The binder covers a surface of a TOBE domain-containing protein from Alteromonadales that runs from a short helix and its following loop across to neighbouring strands. The binder is a 63-residue miniprotein, with an N-terminal loop followed by two helices.

Target sequence: FMGNYNVLSAPQAAQLLGLEIQGKLAIRPESIYVRESGREYAPHISKPTPAIIKNHQLLGNVIRYQVQVKGCEIAVDLLNRSSERLLQPGSKLELLFNLNELQQVS

Starting binder: GPLVRLEDLMTREEREEFERLDRIWERLVENAEQGEYDEAAIEAYNRFQQELTERVLERRRAQ

Co-folded model of the target and the binder:
Amino acid sequence: FMGNYNVLSAPQAAQLLGLEIQGKLAIRPESIYVRESGREYAPHISKPTPAIIKNHQLLGNVIRYQVQVKGCEIAVDLLNRSSERLLQPGSKLELLFNLNELQQVS
Amino acid sequence: GPLVRLEDLMTREEREEFERLDRIWERLVENAEQGEYDEAAIEAYNRFQQELTERVLERRRAQ
Repeated sequence: FMGNYNVLSAPQAAQLLGLEIQGKLAIRPESIYVRESGREYAPHISKPTPAIIKNHQLLGNVIRYQVQVKGCEIAVDLLNRSSERLLQPGSKLELLFNLNELQQVS
Repeated sequence: GPLVRLEDLMTREEREEFERLDRIWERLVENAEQGEYDEAAIEAYNRFQQELTERVLERRRAQ
């Protein structure tokens, strides 16, 4: 059930998302987006937060990036587009979280 | 269970400190992008952020 999730402790949820929770918080790597310049996002999408690329895994049609953001290390999935190059360690991303896809777990 | 905004649990002084820490994180990321990755500064940021967060969460549990 939890094999494809970022799992945040209560302190991590507070640090990263500004939320106080009971237990833990889960969010899928595909429910975290990279900000595109000039694009507007729905109200349930978080404000952008800067992050640093640490490494990646190629998962066929997706690239899973491990990123460092506000004291957390999380996975973010992006489509593996043949026209785009891999983001290198140390590159900046601006992350947006789909707050409707947060799950509270114990 | 309900998702409570941490900012609603903070004093004004704590909100200001949280905002300062956010600006520090932004600068650390900008520096890293420019090739000046400072692991010690990031670690210090993590500790200050954790201390603020723990203080707010501990006070909530006491209520």

All structures and outcomes here come from a structure prediction model, and real binding may differ.

At the start, the binder's N-terminal loop pairs with the backbone of target Gly18 and Glu20. Its first helix lies against target Pro50, Ile52, Lys70 and Lys92, and its second against target Pro11 and Gln15. Every substitution is in the binder, and each mutant is made from and compared with the best design so far.

## Mutant 1

What follows from changing phenylalanine 18 to tyrosine, tyrosine 45 to alanine and asparagine 46 to tyrosine?

Result: Binding is predicted to weaken greatly. Both new tyrosines hydrogen-bond to target Gln15, but Ala45 cannot reach target Lys70 as the old ring did. Binder Trp25 also loses its hydrogen bond to the backbone of target Pro50, suggesting that the first helix sits less well. The starting design stays.

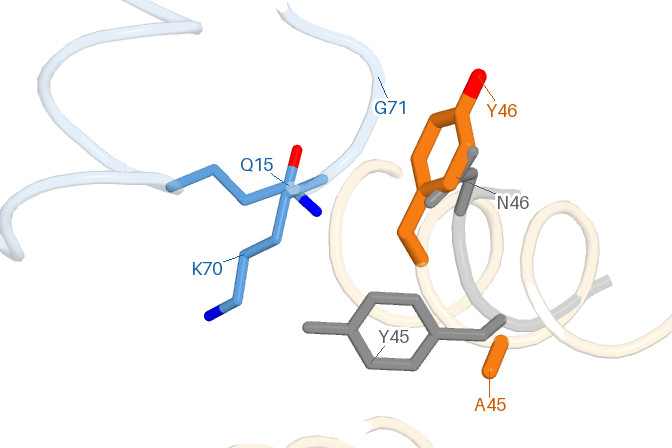
Tyrosine 45 to alanine and asparagine 46 to tyrosine near target Gln15, Lys70 and Gly71, with the old binder laid onto the new pose (old side chains gray, new orange, target blue). Dashes in these pictures mark polar contacts in a single prediction; the discussion ignores those that don't recur across predictions.

## Mutant 2

How does the binder take valine 4 to isoleucine, arginine 5 to proline and arginine 60 to tyrosine?

Result: It ranks far lower, and the model cannot place it reliably. Binder Val4 had paired with the backbone of target Glu20, and binder Arg60 had formed a salt bridge with its side chain. Proline, rigid and lacking an amide hydrogen, may distort the pairing loop, though it is not tested alone.

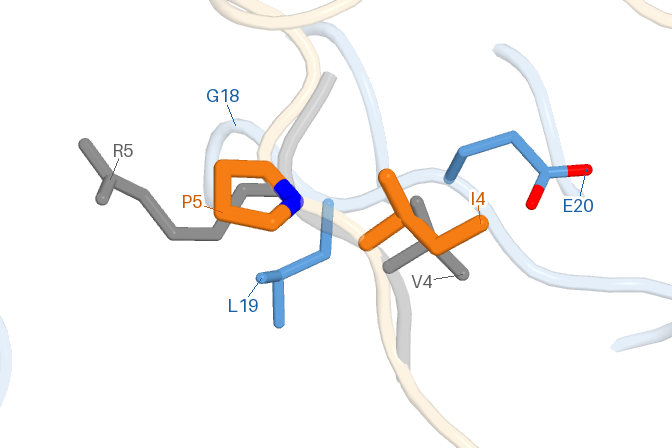
Valine 4 to isoleucine and arginine 5 to proline beside target Gly18, Leu19 and Glu20.

## Mutant 3

What comes of valine 4 to tyrosine, glutamate 33 to tryptophan and arginine 60 to aspartate?

Result: The ranking hardly moves, and the starting design is kept. Tyr4 retains the backbone bond to target Glu20. Trp33 spreads beyond target Lys92 to Pro50, Ser91 and Leu93, while Asp60 replaces a salt bridge with a like charge near target Glu20. Added packing and repulsion may cancel.

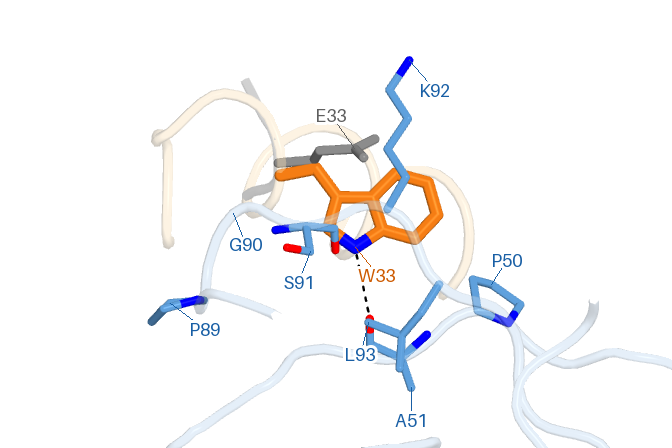
Glutamate 33 to tryptophan near target Pro50, Ala51, Ser91, Lys92 and Leu93.

## Mutant 4

What happens with aspartate 22 to glutamine, tryptophan 25 to arginine and glutamate 33 to aspartate?

Result: The predicted loss is large, leaving no dependable binding arrangement. Binder Trp25 had rested against target Pro50, Ile52, Gln68, Val69 and Lys70, a site that a flexible, charged arginine probably fills poorly. Neutral Gln22 also cannot keep the salt bridge to target Lys70, so the cause may be shared.

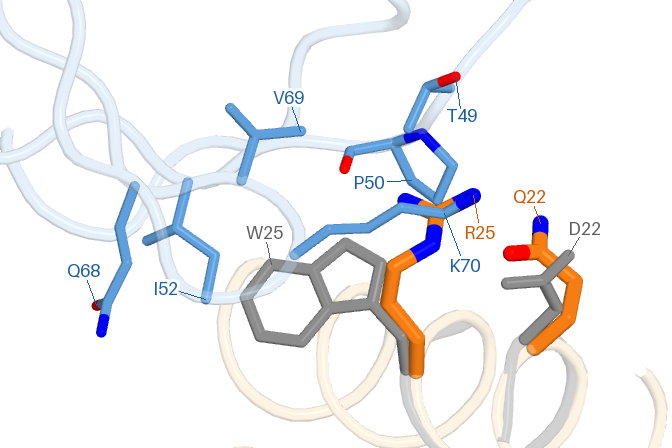
Tryptophan 25 to arginine and aspartate 22 to glutamine near target Pro50, Ile52 and Lys70, with the mutant laid onto the earlier design's pose.

## Mutant 5

Where do valine 4 to lysine and tyrosine 45 to aspartate lead?

Result: The modelled interface deteriorates sharply. Lys4 preserves the backbone bond to target Glu20, but Asp45 gives up the packing on target Lys70, despite its complementary charge. The binder's N-terminus also leaves target Gln104. As in mutant 1, removing the ring at position 45 may be costly.

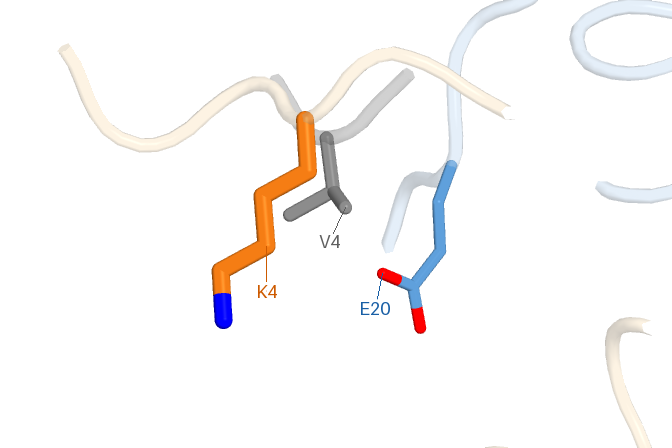
Valine 4 to lysine beside target Glu20.

## Mutant 6

What is the effect of leucine 6 to histidine with isoleucine 42 to glutamine?

Result: This mutant ranks much lower, and its position on the target is uncertain. Binder Leu6 had packed against target Ala14 and Gly18 while bonding to the Gly18 backbone, and a polar ring may suit that spot badly. Binder Ile42 only grazed the target, though it could support the fold.

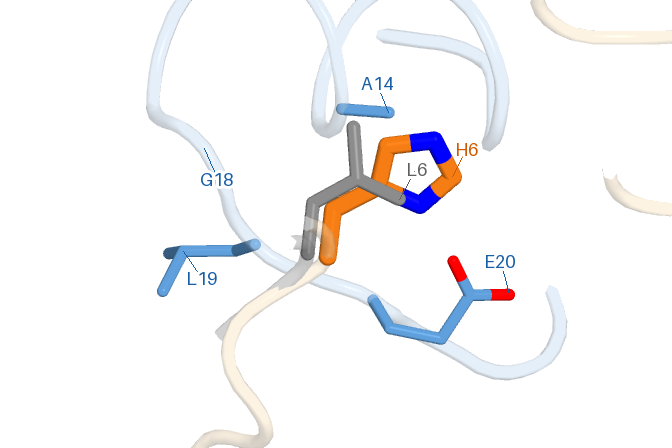
Leucine 6 to histidine near target Ala14, Gly18, Leu19 and Glu20.

## Mutant 7

How do leucine 3 to isoleucine and glutamine 49 to phenylalanine affect the complex?

Result: The pair is predicted to strengthen binding, and this becomes the best design so far. Ile3 lies against the hydrophobic target residues Leu19 and Ile21. Phe49 keeps the contact with target Gln15 and adds Lys70, whose long carbon chain suits an aromatic neighbour. The gain comes despite binder Arg60 losing its salt bridge, and cannot be assigned to either substitution alone.

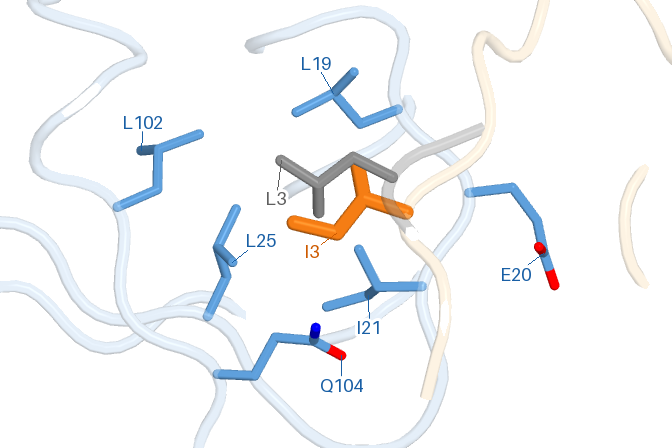
Leucine 3 to isoleucine near target Leu19, Ile21 and Gln104.

## Mutant 8

What do leucine 6 to serine, leucine 9 to glutamate and arginine 60 to lysine do together?

Result: A large predicted loss follows, with no trustworthy placement. Serine removes most of the side chain that covered target Ala14 and Gly18, and Glu9 puts an acid where leucine touched target Glu20. Binder Arg60 had made little contact, so the loop leucines are the likelier cause.

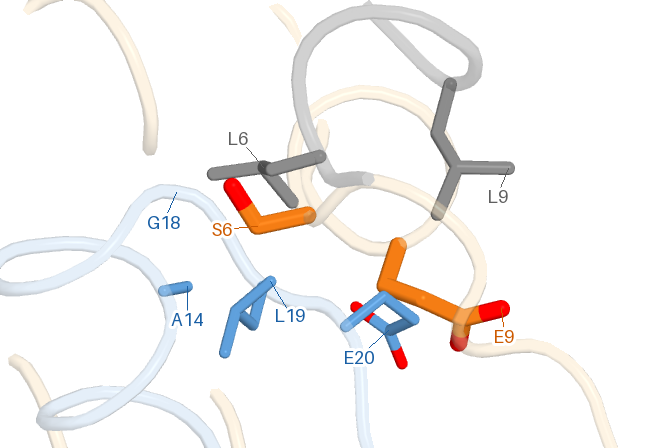
Leucine 6 to serine and leucine 9 to glutamate near target Ala14, Gly18 and Glu20.

## Mutant 9

How does the design respond to asparagine 46 to tyrosine and threonine 53 to valine?

Result: The modelled interface deteriorates greatly. Tyr46 packs against target Gln15, while Val53 touches target Ala14 and lacks the hydroxyl that bonded to Gln15. Binder Trp25, Ala32 and Tyr37 all come away from target Ile52. Since mutant 1 also carries Tyr46, bulk here may shift the binder.

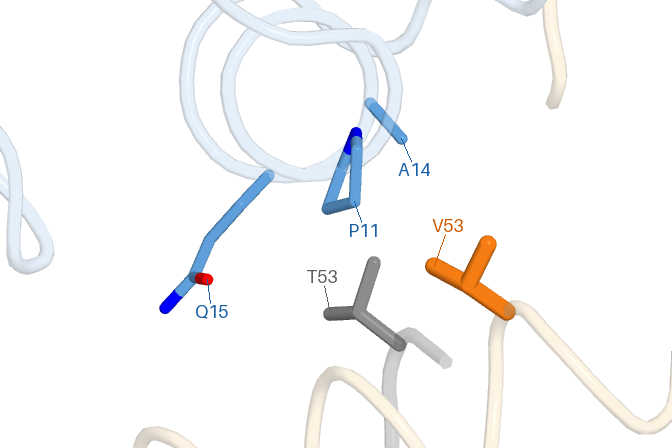
Threonine 53 to valine near target Pro11, Ala14 and Gln15.

## Mutant 10

What about phenylalanine 18 to tyrosine, leucine 57 to arginine and arginine 60 to tyrosine?

Result: The modelled interface improves, and all three substitutions are carried forward. Tyr18's hydroxyl bonds to the backbone of target Gly18. Arg57 trades leucine's contact with target Pro11 for packing on Ala10 and a salt bridge to Glu20, against which Tyr60 also rests. Charge pairing plausibly helps, though nothing isolates it. Evidently Tyr18 and Tyr60, seen in mutants 1 and 2, are acceptable in this setting.

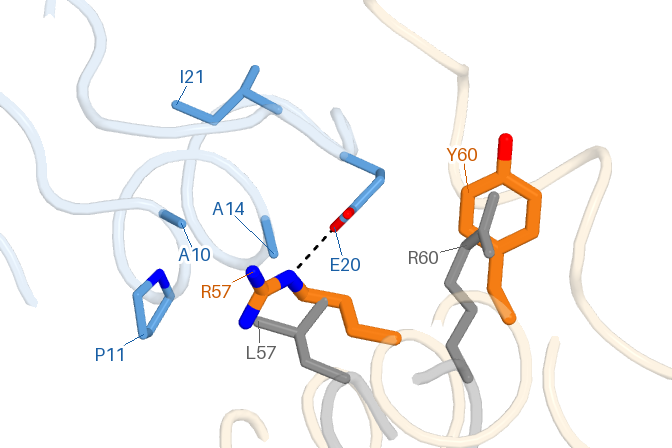
Leucine 57 to arginine and arginine 60 to tyrosine near target Ala10, Pro11 and Glu20.

## Mutant 11

What changes with valine 29 to alanine and phenylalanine 49 to asparagine?

Result: Predicted binding is essentially unchanged, so mutant 10 stays. Ala29 still touches target Pro50 and Ile52, though not Lys92. Asn49 exchanges ring packing for a hydrogen bond to the backbone of target Gln15, and binder Tyr45 regains contact with target Lys70, perhaps compensating.

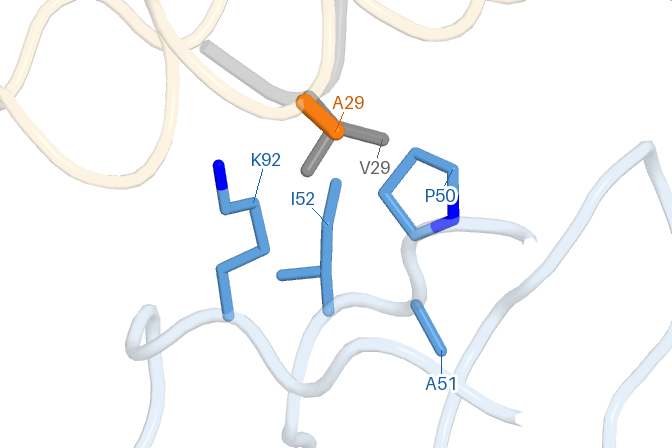
Valine 29 to alanine near target Pro50, Ile52 and Lys92.

## Mutant 12

How do valine 4 to isoleucine, glutamate 33 to alanine and phenylalanine 49 to asparagine fare?

Result: They rank about level with the best design so far and are not adopted. Ile4 keeps the backbone bond to target Glu20, and Asn49 again bonds to target Gln15. Ala33 only brushes target Lys92, suggesting that glutamate's packing there is dispensable.

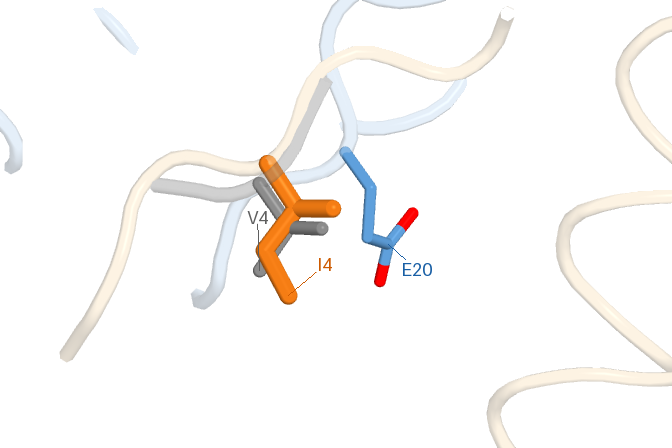
Valine 4 to isoleucine beside target Glu20.

## Mutant 13

What if valine 4 to isoleucine is paired with glutamate 33 to aspartate?

Result: There is no clear predicted gain or loss, and mutant 10 remains. Ile4 holds its backbone pairing, while the shorter Asp33 touches target Ser91 and bonds to the Lys92 backbone. Their tolerance here points toward the other substitutions as the trouble in mutants 2 and 4.

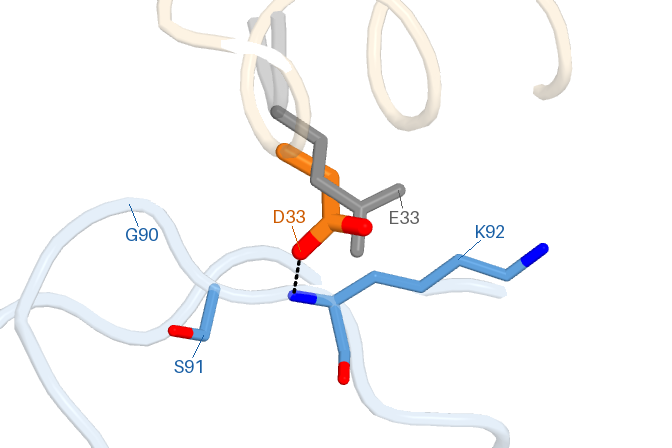
Glutamate 33 to aspartate near target Gly90, Ser91 and Lys92.

## Mutant 14

What follows arginine 5 to histidine, glutamate 33 to arginine and glutamine 50 to glutamate?

Result: Binding is predicted to weaken. His5 gains packing on target Leu19 as binder Leu6 loses it, and Arg33 stays against target Lys92. Glu50 drops the hydrogen bond that glutamine made to target Gln15. That bond also disappears harmlessly in mutants 11 and 12, so the contacts leave the decline unexplained.

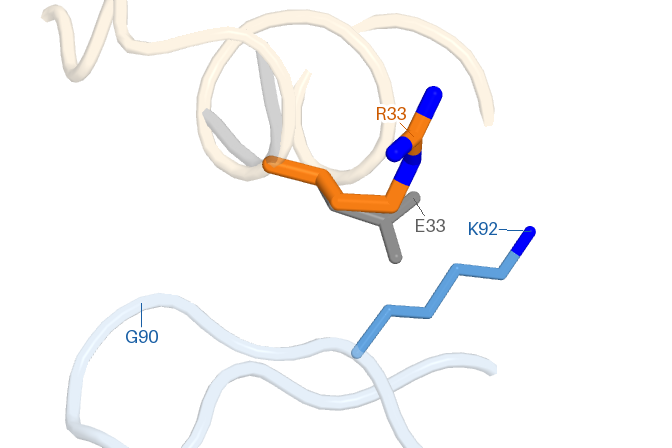
Glutamate 33 to arginine near target Gly90 and Lys92.

## Mutant 15

How does the interface take alanine 32 to threonine, phenylalanine 49 to tyrosine and arginine 57 to methionine?

Result: It deteriorates in the model. Thr32 still touches target Ile52 and Tyr49 hydrogen-bonds to target Lys70, but neutral Met57 cannot form the salt bridge to target Glu20. Binder Tyr37 also leaves target Ile52 and Gln68, possibly crowded out by the threonine. Either loss could matter.

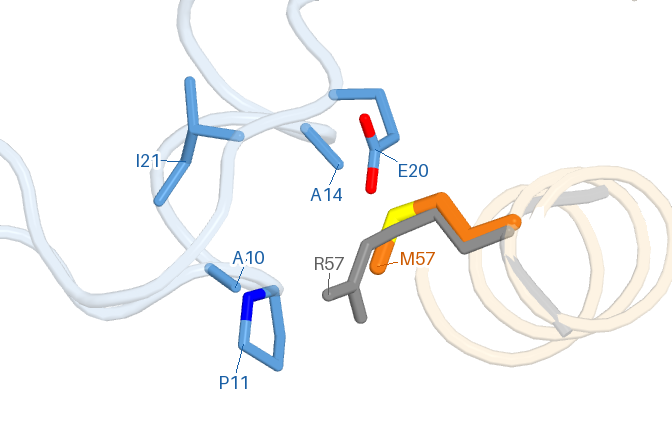
Arginine 57 to methionine near target Ala10, Pro11 and Glu20.

## Mutant 16

What is the outcome of glutamate 33 to alanine, tyrosine 37 to phenylalanine and arginine 57 to lysine?

Result: The mutant ranks lower. Phe37 has no hydroxyl to bond to target Gln68 and slips off target Ile52. Lys57 keeps the salt bridge to target Glu20 but loses Ala10. Because Ala33 is tolerated in mutant 12, positions 37 and 57 are the likelier causes.

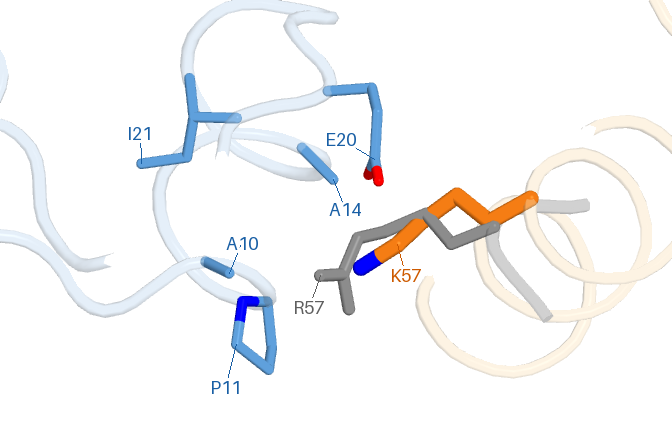
Arginine 57 to lysine near target Ala10, Pro11 and Glu20.

## Mutant 17

What comes from glycine 1 to arginine, tyrosine 45 to glutamate and arginine 61 to serine?

Result: The combination gives a predicted loss. Arg1 keeps the backbone bond to target Gln104, but Ser61 gives up a salt bridge to target Glu20. Glu45 makes no lasting contact, and binder Ala32 and Tyr37 leave target Ile52. Tyr45 itself only skimmed the target, so its role may be to steady the binder's helices.

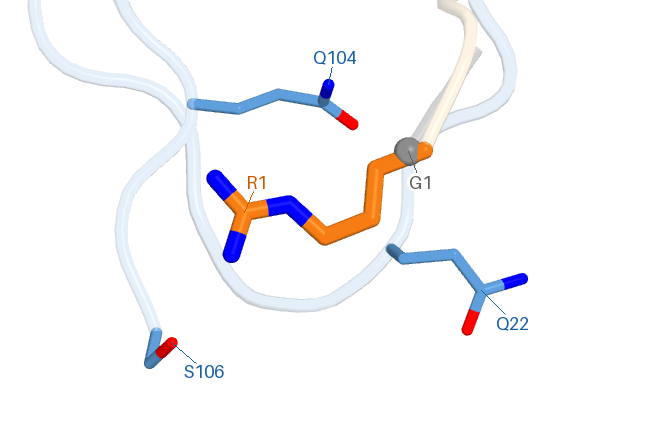
Glycine 1 to arginine near target Gln22, Gln104 and Ser106.

## Mutant 18

What do proline 2 to leucine and glutamate 33 to arginine bring?

Result: The ranking holds steady, and neither is kept. Leu2, like the proline, scarcely meets the target. Arg33 packs against target Lys92 as glutamate did, so charge seems to matter little here, making Arg33 an unlikely sole cause in mutant 14.

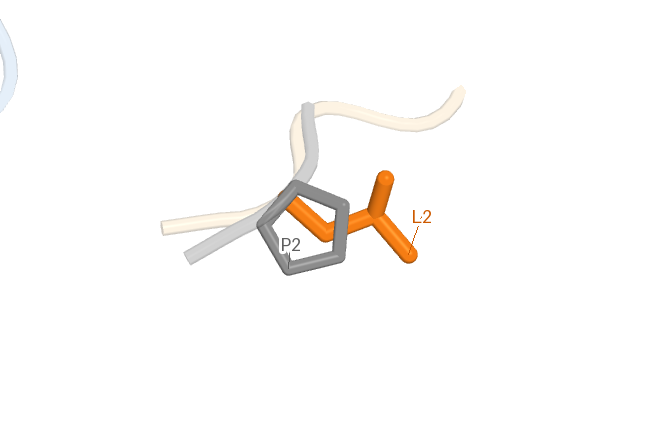
Proline 2 to leucine, with no target residue close enough to be drawn.

## What this target wants

Mutant 10 is the best design overall, ranking far above the start with a confidently predicted interface. It combines leucine 3 to isoleucine, phenylalanine 18 to tyrosine, glutamine 49 to phenylalanine, leucine 57 to arginine and arginine 60 to tyrosine.

Final binder: GPIVRLEDLMTREEREEYERLDRIWERLVENAEQGEYDEAAIEAYNRFFQELTERVRERYRAQ

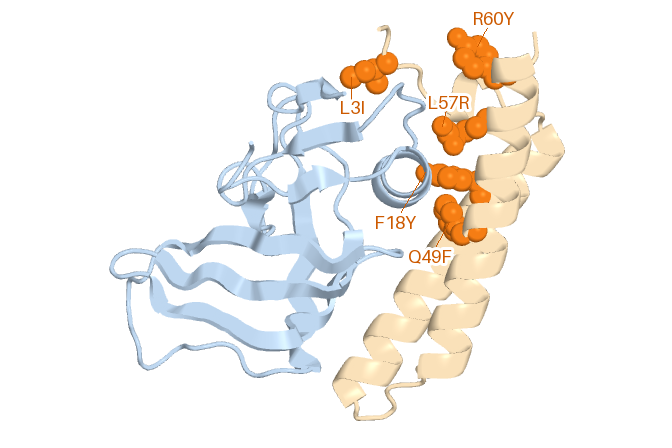
The whole final complex, with the target pale blue, the binder pale orange and side chains that differ from the start as orange spheres.

The predictions favor an N-terminal loop that pairs through binder positions 4 and 6 with the backbone of target Glu20 and Gly18. Hydrophobic side chains suit binder positions 3 and 6, against target Leu19, Ile21 and Ala14, and Tyr18 adds a hydroxyl for the Gly18 backbone.

Along the binder's first helix and the loop after it, they favor Trp25 between target Pro50 and Lys70, Asp22 paired with Lys70, and Tyr37 reaching target Ile52 and Gln68. On the second helix, they favor binder Arg57, Tyr60 and Arg61 around target Glu20, with Asn46 and Thr53 kept near the target's helix. Binder position 49 can meet target Gln15 with phenylalanine or asparagine, and position 33 accepts varied side chains.

Because the substitutions come in groups, the cautions are inferences. The predictions argue against proline at binder position 5, polar residues at 6, arginine at 25, tyrosine at 46, and replacing Tyr37, Tyr45 or Arg57.